# Substitutions in a minibinder against an HPt domain-containing protein

The target was an HPt domain-containing protein.

Target sequence: MADKHLDRDVLSALQEVMEDEYPTLLDTFLADSQERLSLLLKAGDAETLGATAHSFKGSCSNMGALRLAELCHELEQITRHATLKGVEQLVREINDEFALVRPLYEAERQRSMADKATVRRF

Starting binder sequence: SPELERLRREIEARADAMGDTKEARALRKILEKGKKVETAETYRRFLRAVMEDLRELDAENGSAGLILDEVLQLLFLLKRIVREKEQ

Computed backbone of the complex, before any changes:
Amino acid sequence: MADKHLDRDVLSALQEVMEDEYPTLLDTFLADSQERLSLLLKAGDAETLGATAHSFKGSCSNMGALRLAELCHELEQITRHATLKGVEQLVREINDEFALVRPLYEAERQRSMADKATVRRF
Amino acid sequence: SPELERLRREIEARADAMGDTKEARALRKILEKGKKVETAETYRRFLRAVMEDLRELDAENGSAGLILDEVLQLLFLLKRIVREKEQ
């Protein structure tokens, strides 16, 4: 089973398809993720929280951030409660998980750039 | 390719369901540009154009993440088709 925090099989498939644009895709994902996290941290209403969690879940799944996607799914589900009980804790968990995966994606970006610079040695 | 035409129809339906949004418009533009992909070189040009469109979408306060699944499915299929033609 792939790493729950970062599914490297997903990343390998993405790199094959994205070719030279793979580092740009990783940058796009990290930038979009930061913006969505900022929205979650500022949101005070269920509608904004739910919509943001839904979109963040989708991008995380596509990029192999499975734990982050699970947390976003949980947040999306609880935005249906009148009291929004547990939202602050779940947003904190999302923030912590993104902080954990961000350097993993940055390392992946650096690895992919080094591969391009050295040209295939085979 | 029946598979490619099926995927295009599914993506068009997705764009329709999103309404008149920046994301839906970007997705339709990407579908149109993808019609020109026939070789490894045109695939590479399409890929670069897609990434520029996604960057532009984010700059206009849209969300590239909302259409990323559809974009990636299209890229995966087009790359496979181009690779098979080279055989």

All structures and effects on binding described here came from computation, not experiment.

## Binder helix 3 and the adjoining loop

When p.Met51Ile was applied in trial 1 to the starting binder, the initial template, binding was predicted to weaken greatly. Met51, in binder helix 3, had lain against target Met18, Glu21, Thr24 and Leu25, whereas isoleucine reached only Met18 and Glu21. The shorter, β-branched side chain probably could not span this patch, and methionine was retained.

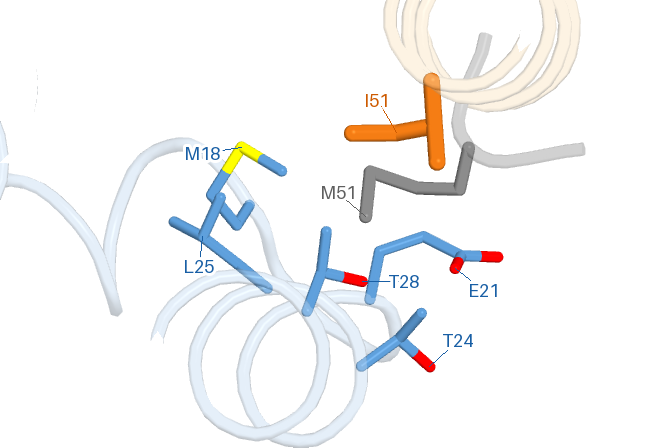
Binder p.Met51Ile, with the old side chain in gray, the new one in orange, and target Met18, Glu21, Thr24, Leu25 and Thr28 in blue. Only one of the repeated predictions is pictured each time, with dashes for its possible hydrogen bonds; the text counts only contacts that most of the models share.

As for p.Asn61Gly in trial 2, the binder ended up with better predicted binding than the template. Neither residue at this loop position made lasting contact with the target, so the contacts did not explain the gain. Glycine allows backbone angles that most residues disfavor and may have eased the turn between helices 3 and 4. This variant became the template.

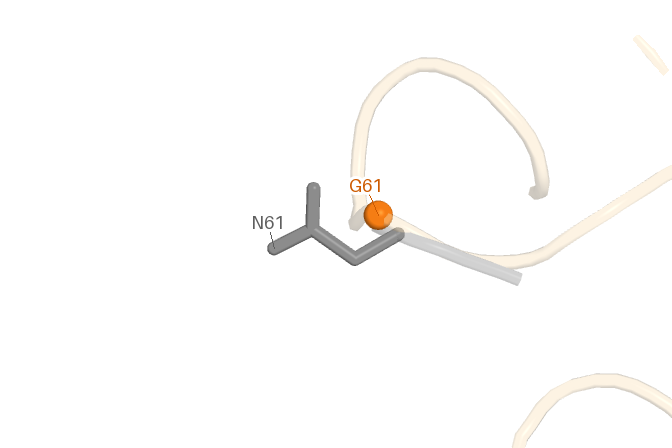
Binder p.Asn61Gly, with no target residue near enough to be drawn.

With p.Met51Gln/p.Lys79Tyr present in trial 3, the binder's modelled hold on the target loosened sharply. Gln51 retained only target Thr24 from the patch that methionine had covered. In binder helix 4, Tyr79 gave up the lysine's salt bridge to target Glu19, instead hydrogen bonding to the Ala13 backbone and resting against Leu14 and Val17. The binder also sat differently on the target. The loss could not be assigned to either substitution alone, and neither was kept.

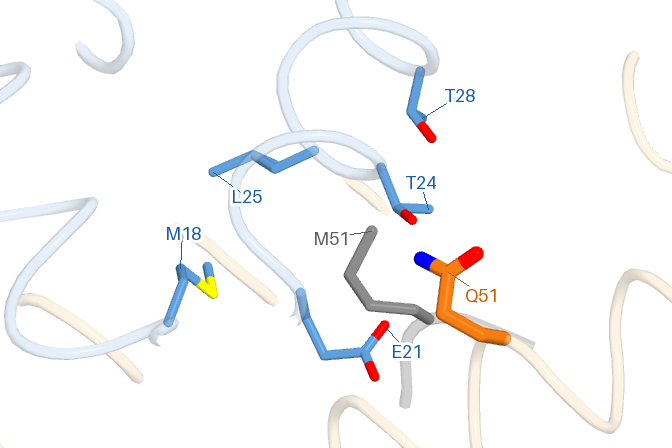
Binder p.Met51Gln beside target Met18, Glu21, Thr24, Leu25 and Thr28.

In trial 4, p.Met51Phe was predicted, relative to the template, to be strongly detrimental to binding. Phenylalanine still met target Met18, Glu21, Thr24 and Leu25, but the surrounding contacts shifted. Binder Arg48, Leu66 and Leu68 lost target Glu21, Ser55 and Met63, respectively, while new contacts formed elsewhere, including binder Leu72 with target Met18. The rigid ring may have filled the site at the expense of neighboring packing. Met51 stayed.

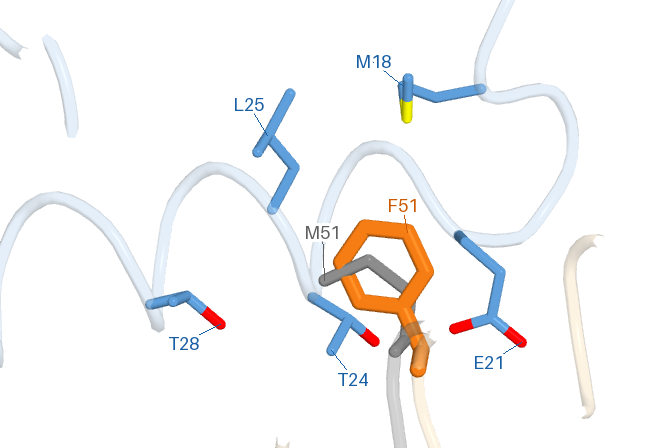
Binder p.Met51Phe beside target Met18, Glu21, Thr24, Leu25 and Thr28.

## The target-facing side of binder helix 4

When p.Leu72Glu/p.Leu75Lys was applied in trial 5, the computed interaction became much weaker. In the template, binder Leu72 contacted target Leu14 and Asn62, and binder Leu75 contacted target Met18. The variant could not be placed reliably on the target, so its contacts were unknown. Burying charges against this largely nonpolar surface would plausibly be costly, although the two substitutions were not separated. Both leucines were retained.

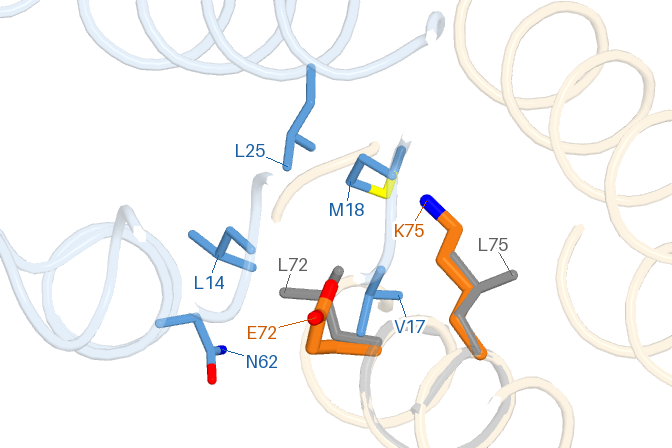
Binder p.Leu72Glu/p.Leu75Lys, laid onto the template's pose, with target Leu14, Val17, Met18, Leu25 and Asn62.

As for p.Lys79His in trial 6, the binder was predicted to bind about as well as before. The salt bridge to target Glu19 gave way to a hydrogen bond with the Glu16 backbone and packing against Glu16 and Val17. Binder Tyr43 and Leu47 also lost contact with target Glu19. The histidine's interactions may have offset these losses, but the template kept Lys79.

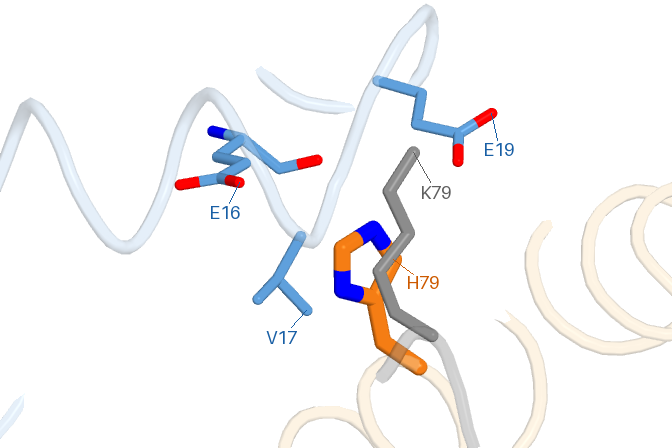
Binder p.Lys79His near target Glu16, Val17 and Glu19.

With p.Arg55Gln/p.Phe76Tyr present in trial 7, the predicted hold on the target tightened. In binder helix 3, Arg55 had made no stable target contact, and Gln55 only grazed target Thr24 and Thr28. In helix 4, Phe76 had covered target Ala13, Leu14 and Val17, while Tyr76 rested on Val17 alone in this model. These contacts offered no clear reason for the gain, and neither substitution was tested singly. Both entered the template.

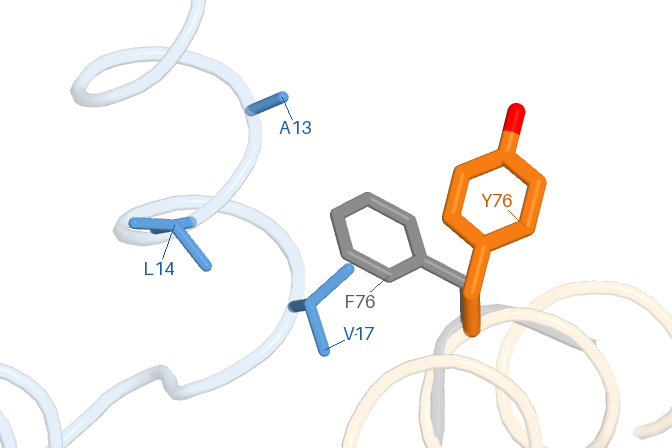
Binder p.Phe76Tyr near target Ala13, Leu14 and Val17.

In trial 8, p.Leu72Pro was computed to be highly detrimental to binding relative to the template. Leucine had fitted against target Leu14 and Asn62, which proline scarcely reached. Binder Leu68 also lost target Met63, among other rearrangements. Proline lacks a backbone amide hydrogen and probably distorted helix 4 as well as removing nonpolar bulk. Together with trial 5, this suggested a need for a helix-compatible hydrophobic residue here, and Leu72 stayed.

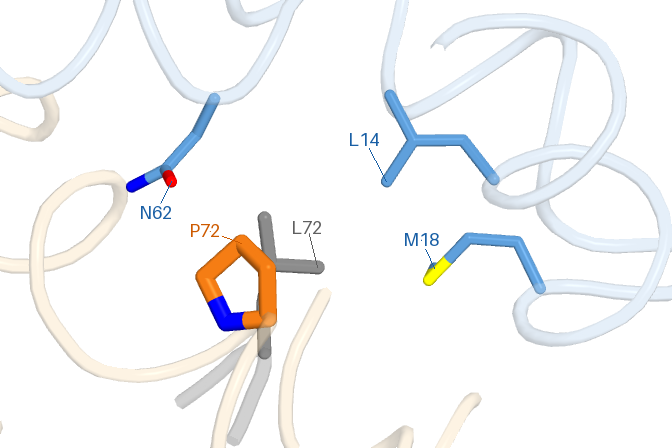
Binder p.Leu72Pro beside target Leu14, Met18 and Asn62.

## The surface around target Thr28 and Asp32

When p.Ala64Ile was applied in trial 9, binding was predicted to strengthen. Alanine, at the start of binder helix 4, had only brushed target Thr28 and Asp32, whereas isoleucine packed against both. Hydrogen bonds to target Asp32 from binder Ser63 and the Gly65 backbone were lost. The larger side chain apparently filled enough space to outweigh them, and Ile64 was carried forward.

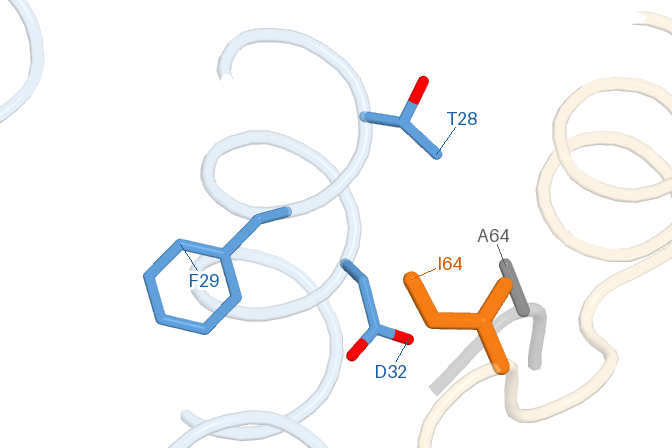
Binder p.Ala64Ile beside target Thr28, Phe29 and Asp32.

As for p.Met51Tyr/p.Gly62Glu in trial 10, the binder ended up with far worse predicted binding. Met51 in this template spanned target Met18, Glu21, Thr24, Leu25 and Thr28, but tyrosine kept only Thr24. Binder loop residue 62 remained at the fringe of target Asp32 and Arg36. Lost packing at position 51 would agree with the earlier trials, although a cost from replacing the loop glycine could not be excluded. Neither substitution was kept.

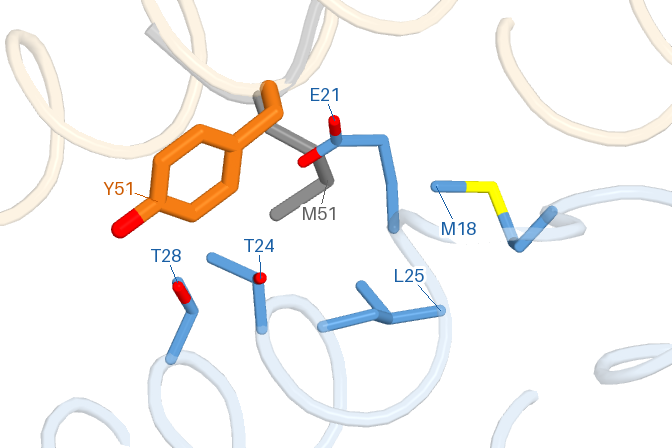
Binder p.Met51Tyr beside target Met18, Glu21, Thr24, Leu25 and Thr28.

## The surface around target Val17 and Glu19

With p.Tyr43Phe present in trial 11, the binder's modelled hold stayed about the same. Removing the hydroxyl from this helix 3 residue eliminated its hydrogen bond to the backbone of target Val17, while the ring still lay against Glu19. The bond seemed to add little, perhaps because water could satisfy the same groups. The template kept Tyr43.

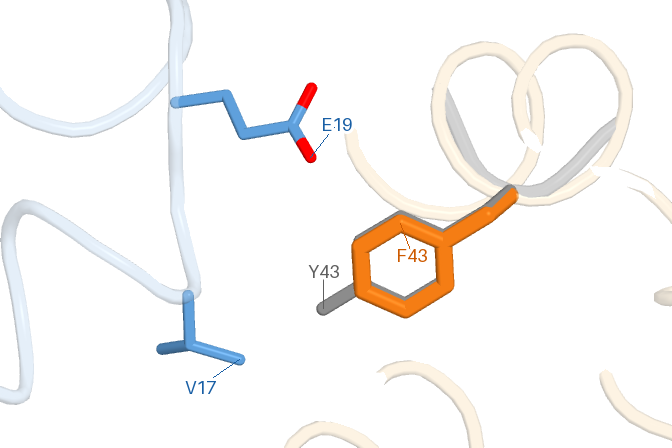
Binder p.Tyr43Phe near target Val17 and Glu19.

In trial 12, p.Tyr43Phe/p.Leu66Glu was predicted to be roughly neutral for binding relative to the template. Phe43 again lost the bond to target Val17 and kept its contact with Glu19. In binder helix 4, Glu66 lay against target Ser55 as leucine had. Comparison with trial 11 suggested that position 66 tolerated a charge, as might be expected beside a small polar residue. The template was unchanged.

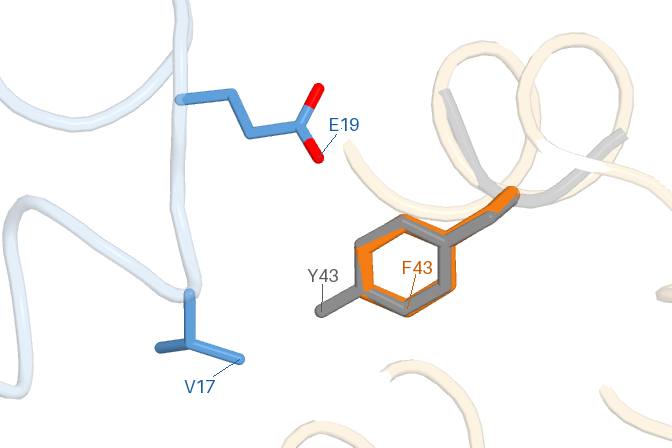
Binder p.Tyr43Phe in trial 12, with target Val17 and Glu19.

When p.Tyr76Arg was applied in trial 13, computed binding persisted essentially unchanged. Tyrosine in this template rested on target Ala13 and Val17, whereas arginine only skimmed Leu14 and Val17. Nearby, binder Leu75 gained contact with target Val17, and binder Lys79 exchanged its packing against target Glu16 and Val17 for a salt bridge to Glu16. These adjustments may have compensated for the missing ring. Tyr76 was retained.

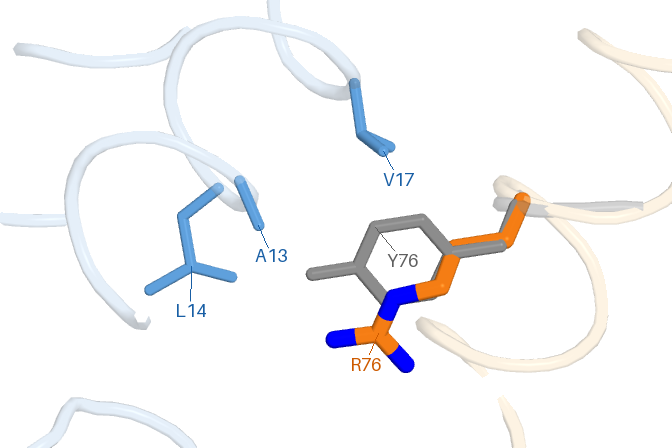
Binder p.Tyr76Arg near target Ala13, Leu14 and Val17.

## The junction of binder helices 3 and 4

As for p.Ile64His in trial 14, the binder was expected to bind about as well as the template. Histidine covered target Thr28 and Asp32 just as isoleucine had, and binder Leu66 gained contact with target His54. Filling this partly polar site therefore seemed to matter more than being strictly aliphatic. Ile64 remained in the template.

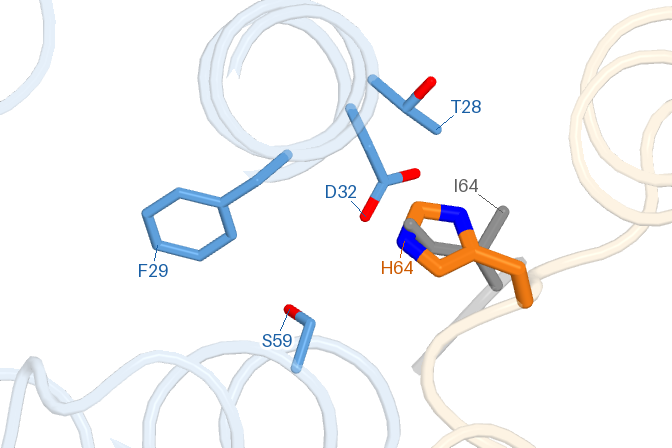
Binder p.Ile64His beside target Thr28, Phe29, Asp32 and Ser59.

With p.Ser63Leu/p.Ile64Arg present in trial 15, the predicted hold loosened greatly. Binder loop residue Ser63 had hydrogen bonded to target Ser55, which a leucine side chain cannot do, and Leu63 made only glancing contact with target Arg36. Arg64 lost target Thr28 and hardly engaged Asp32 despite their opposite charges. Binder Met51 and Leu68 also lost target Thr28 and Met63, respectively. Either substitution could have been responsible, and neither was kept.

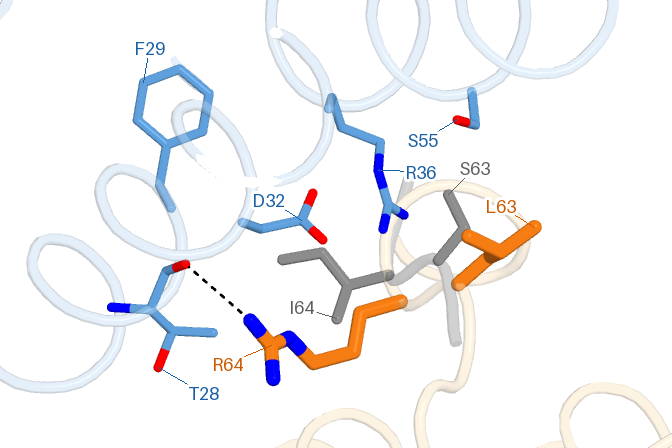
Binder p.Ser63Leu/p.Ile64Arg with target Thr28, Phe29, Asp32, Arg36 and Ser55.

In trial 16, p.Leu66His was computed to be about neutral for binding relative to the template. Histidine preserved the leucine's contact with target Ser55, as glutamate had in trial 12. This contact thus appeared to depend little on side-chain chemistry. The template kept Leu66.

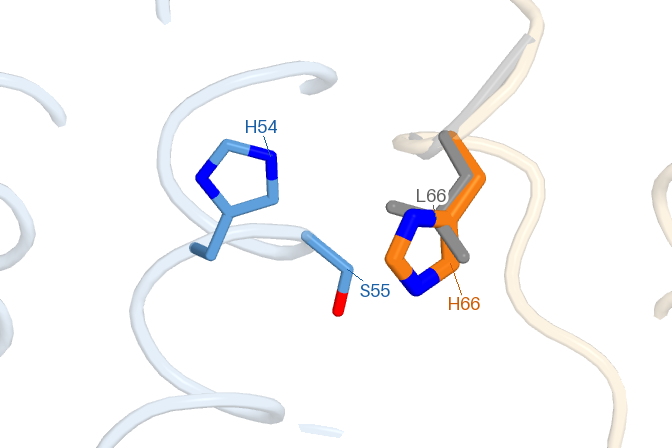
Binder p.Leu66His near target His54 and Ser55.

When p.Asp58Ile was applied in trial 17, binding was predicted to remain much as before. Asp58, in binder helix 3, had sat close to the like charges of target Asp32 and Glu35. Isoleucine removed that pairing and lay against target Thr28 and Asp32, but binder Ile64 lost its own contact with Thr28. The two isoleucines may have competed for the same surface, offsetting any relief from repulsion. Asp58 was retained.

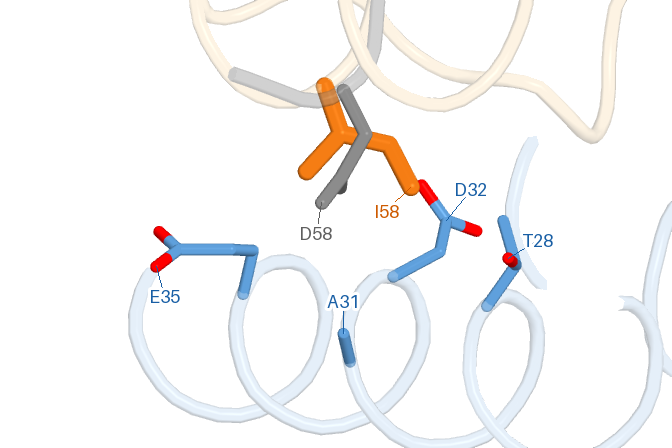
Binder p.Asp58Ile beside target Thr28, Ala31, Asp32 and Glu35.

## The interface as a whole

The best design of the series carried p.Arg55Gln/p.Asn61Gly/p.Ala64Ile/p.Phe76Tyr. Its predicted binding was far better than that of the starting binder, and its interface was modelled with confidence.

Final binder sequence: SPELERLRREIEARADAMGDTKEARALRKILEKGKKVETAETYRRFLRAVMEDLQELDAEGGSIGLILDEVLQLLYLLKRIVREKEQ

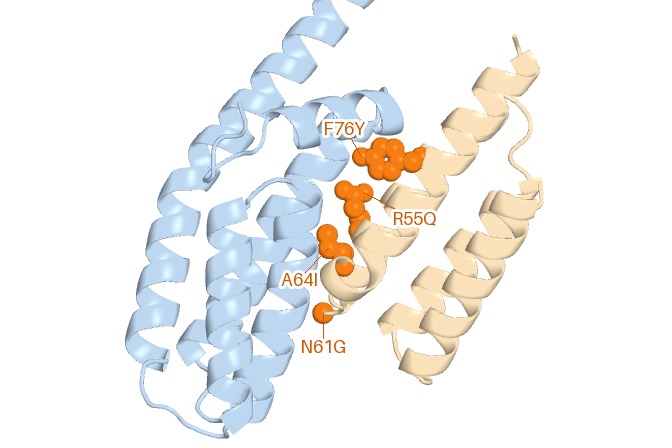
The whole final complex, with the target in pale blue, the binder in pale orange and side chains that differ from the start as orange spheres.

The predictions favored a binder anchored by well-fitted nonpolar side chains. Binder position 51 was best served by flexible, unbranched methionine, reaching from target Met18 to Thr28, and position 72 by leucine against target Leu14 and Asn62. Position 64 favored a residue able to cover target Thr28 and Asp32, with isoleucine and histidine performing alike. Glycine was preferred to asparagine at binder position 61, and Gln55 and Tyr76 were favored as a pair.

Binder positions 43, 58, 66, 76 and 79 accepted alternatives with little predicted change, even when a hydrogen bond or salt bridge was lost. The predictions argued against β-branched or aromatic residues at position 51, proline at 72, and charges placed together at 72 and 75. They also disfavored Gln51 with Tyr79 and Leu63 with Arg64, although these were assessed only as pairs.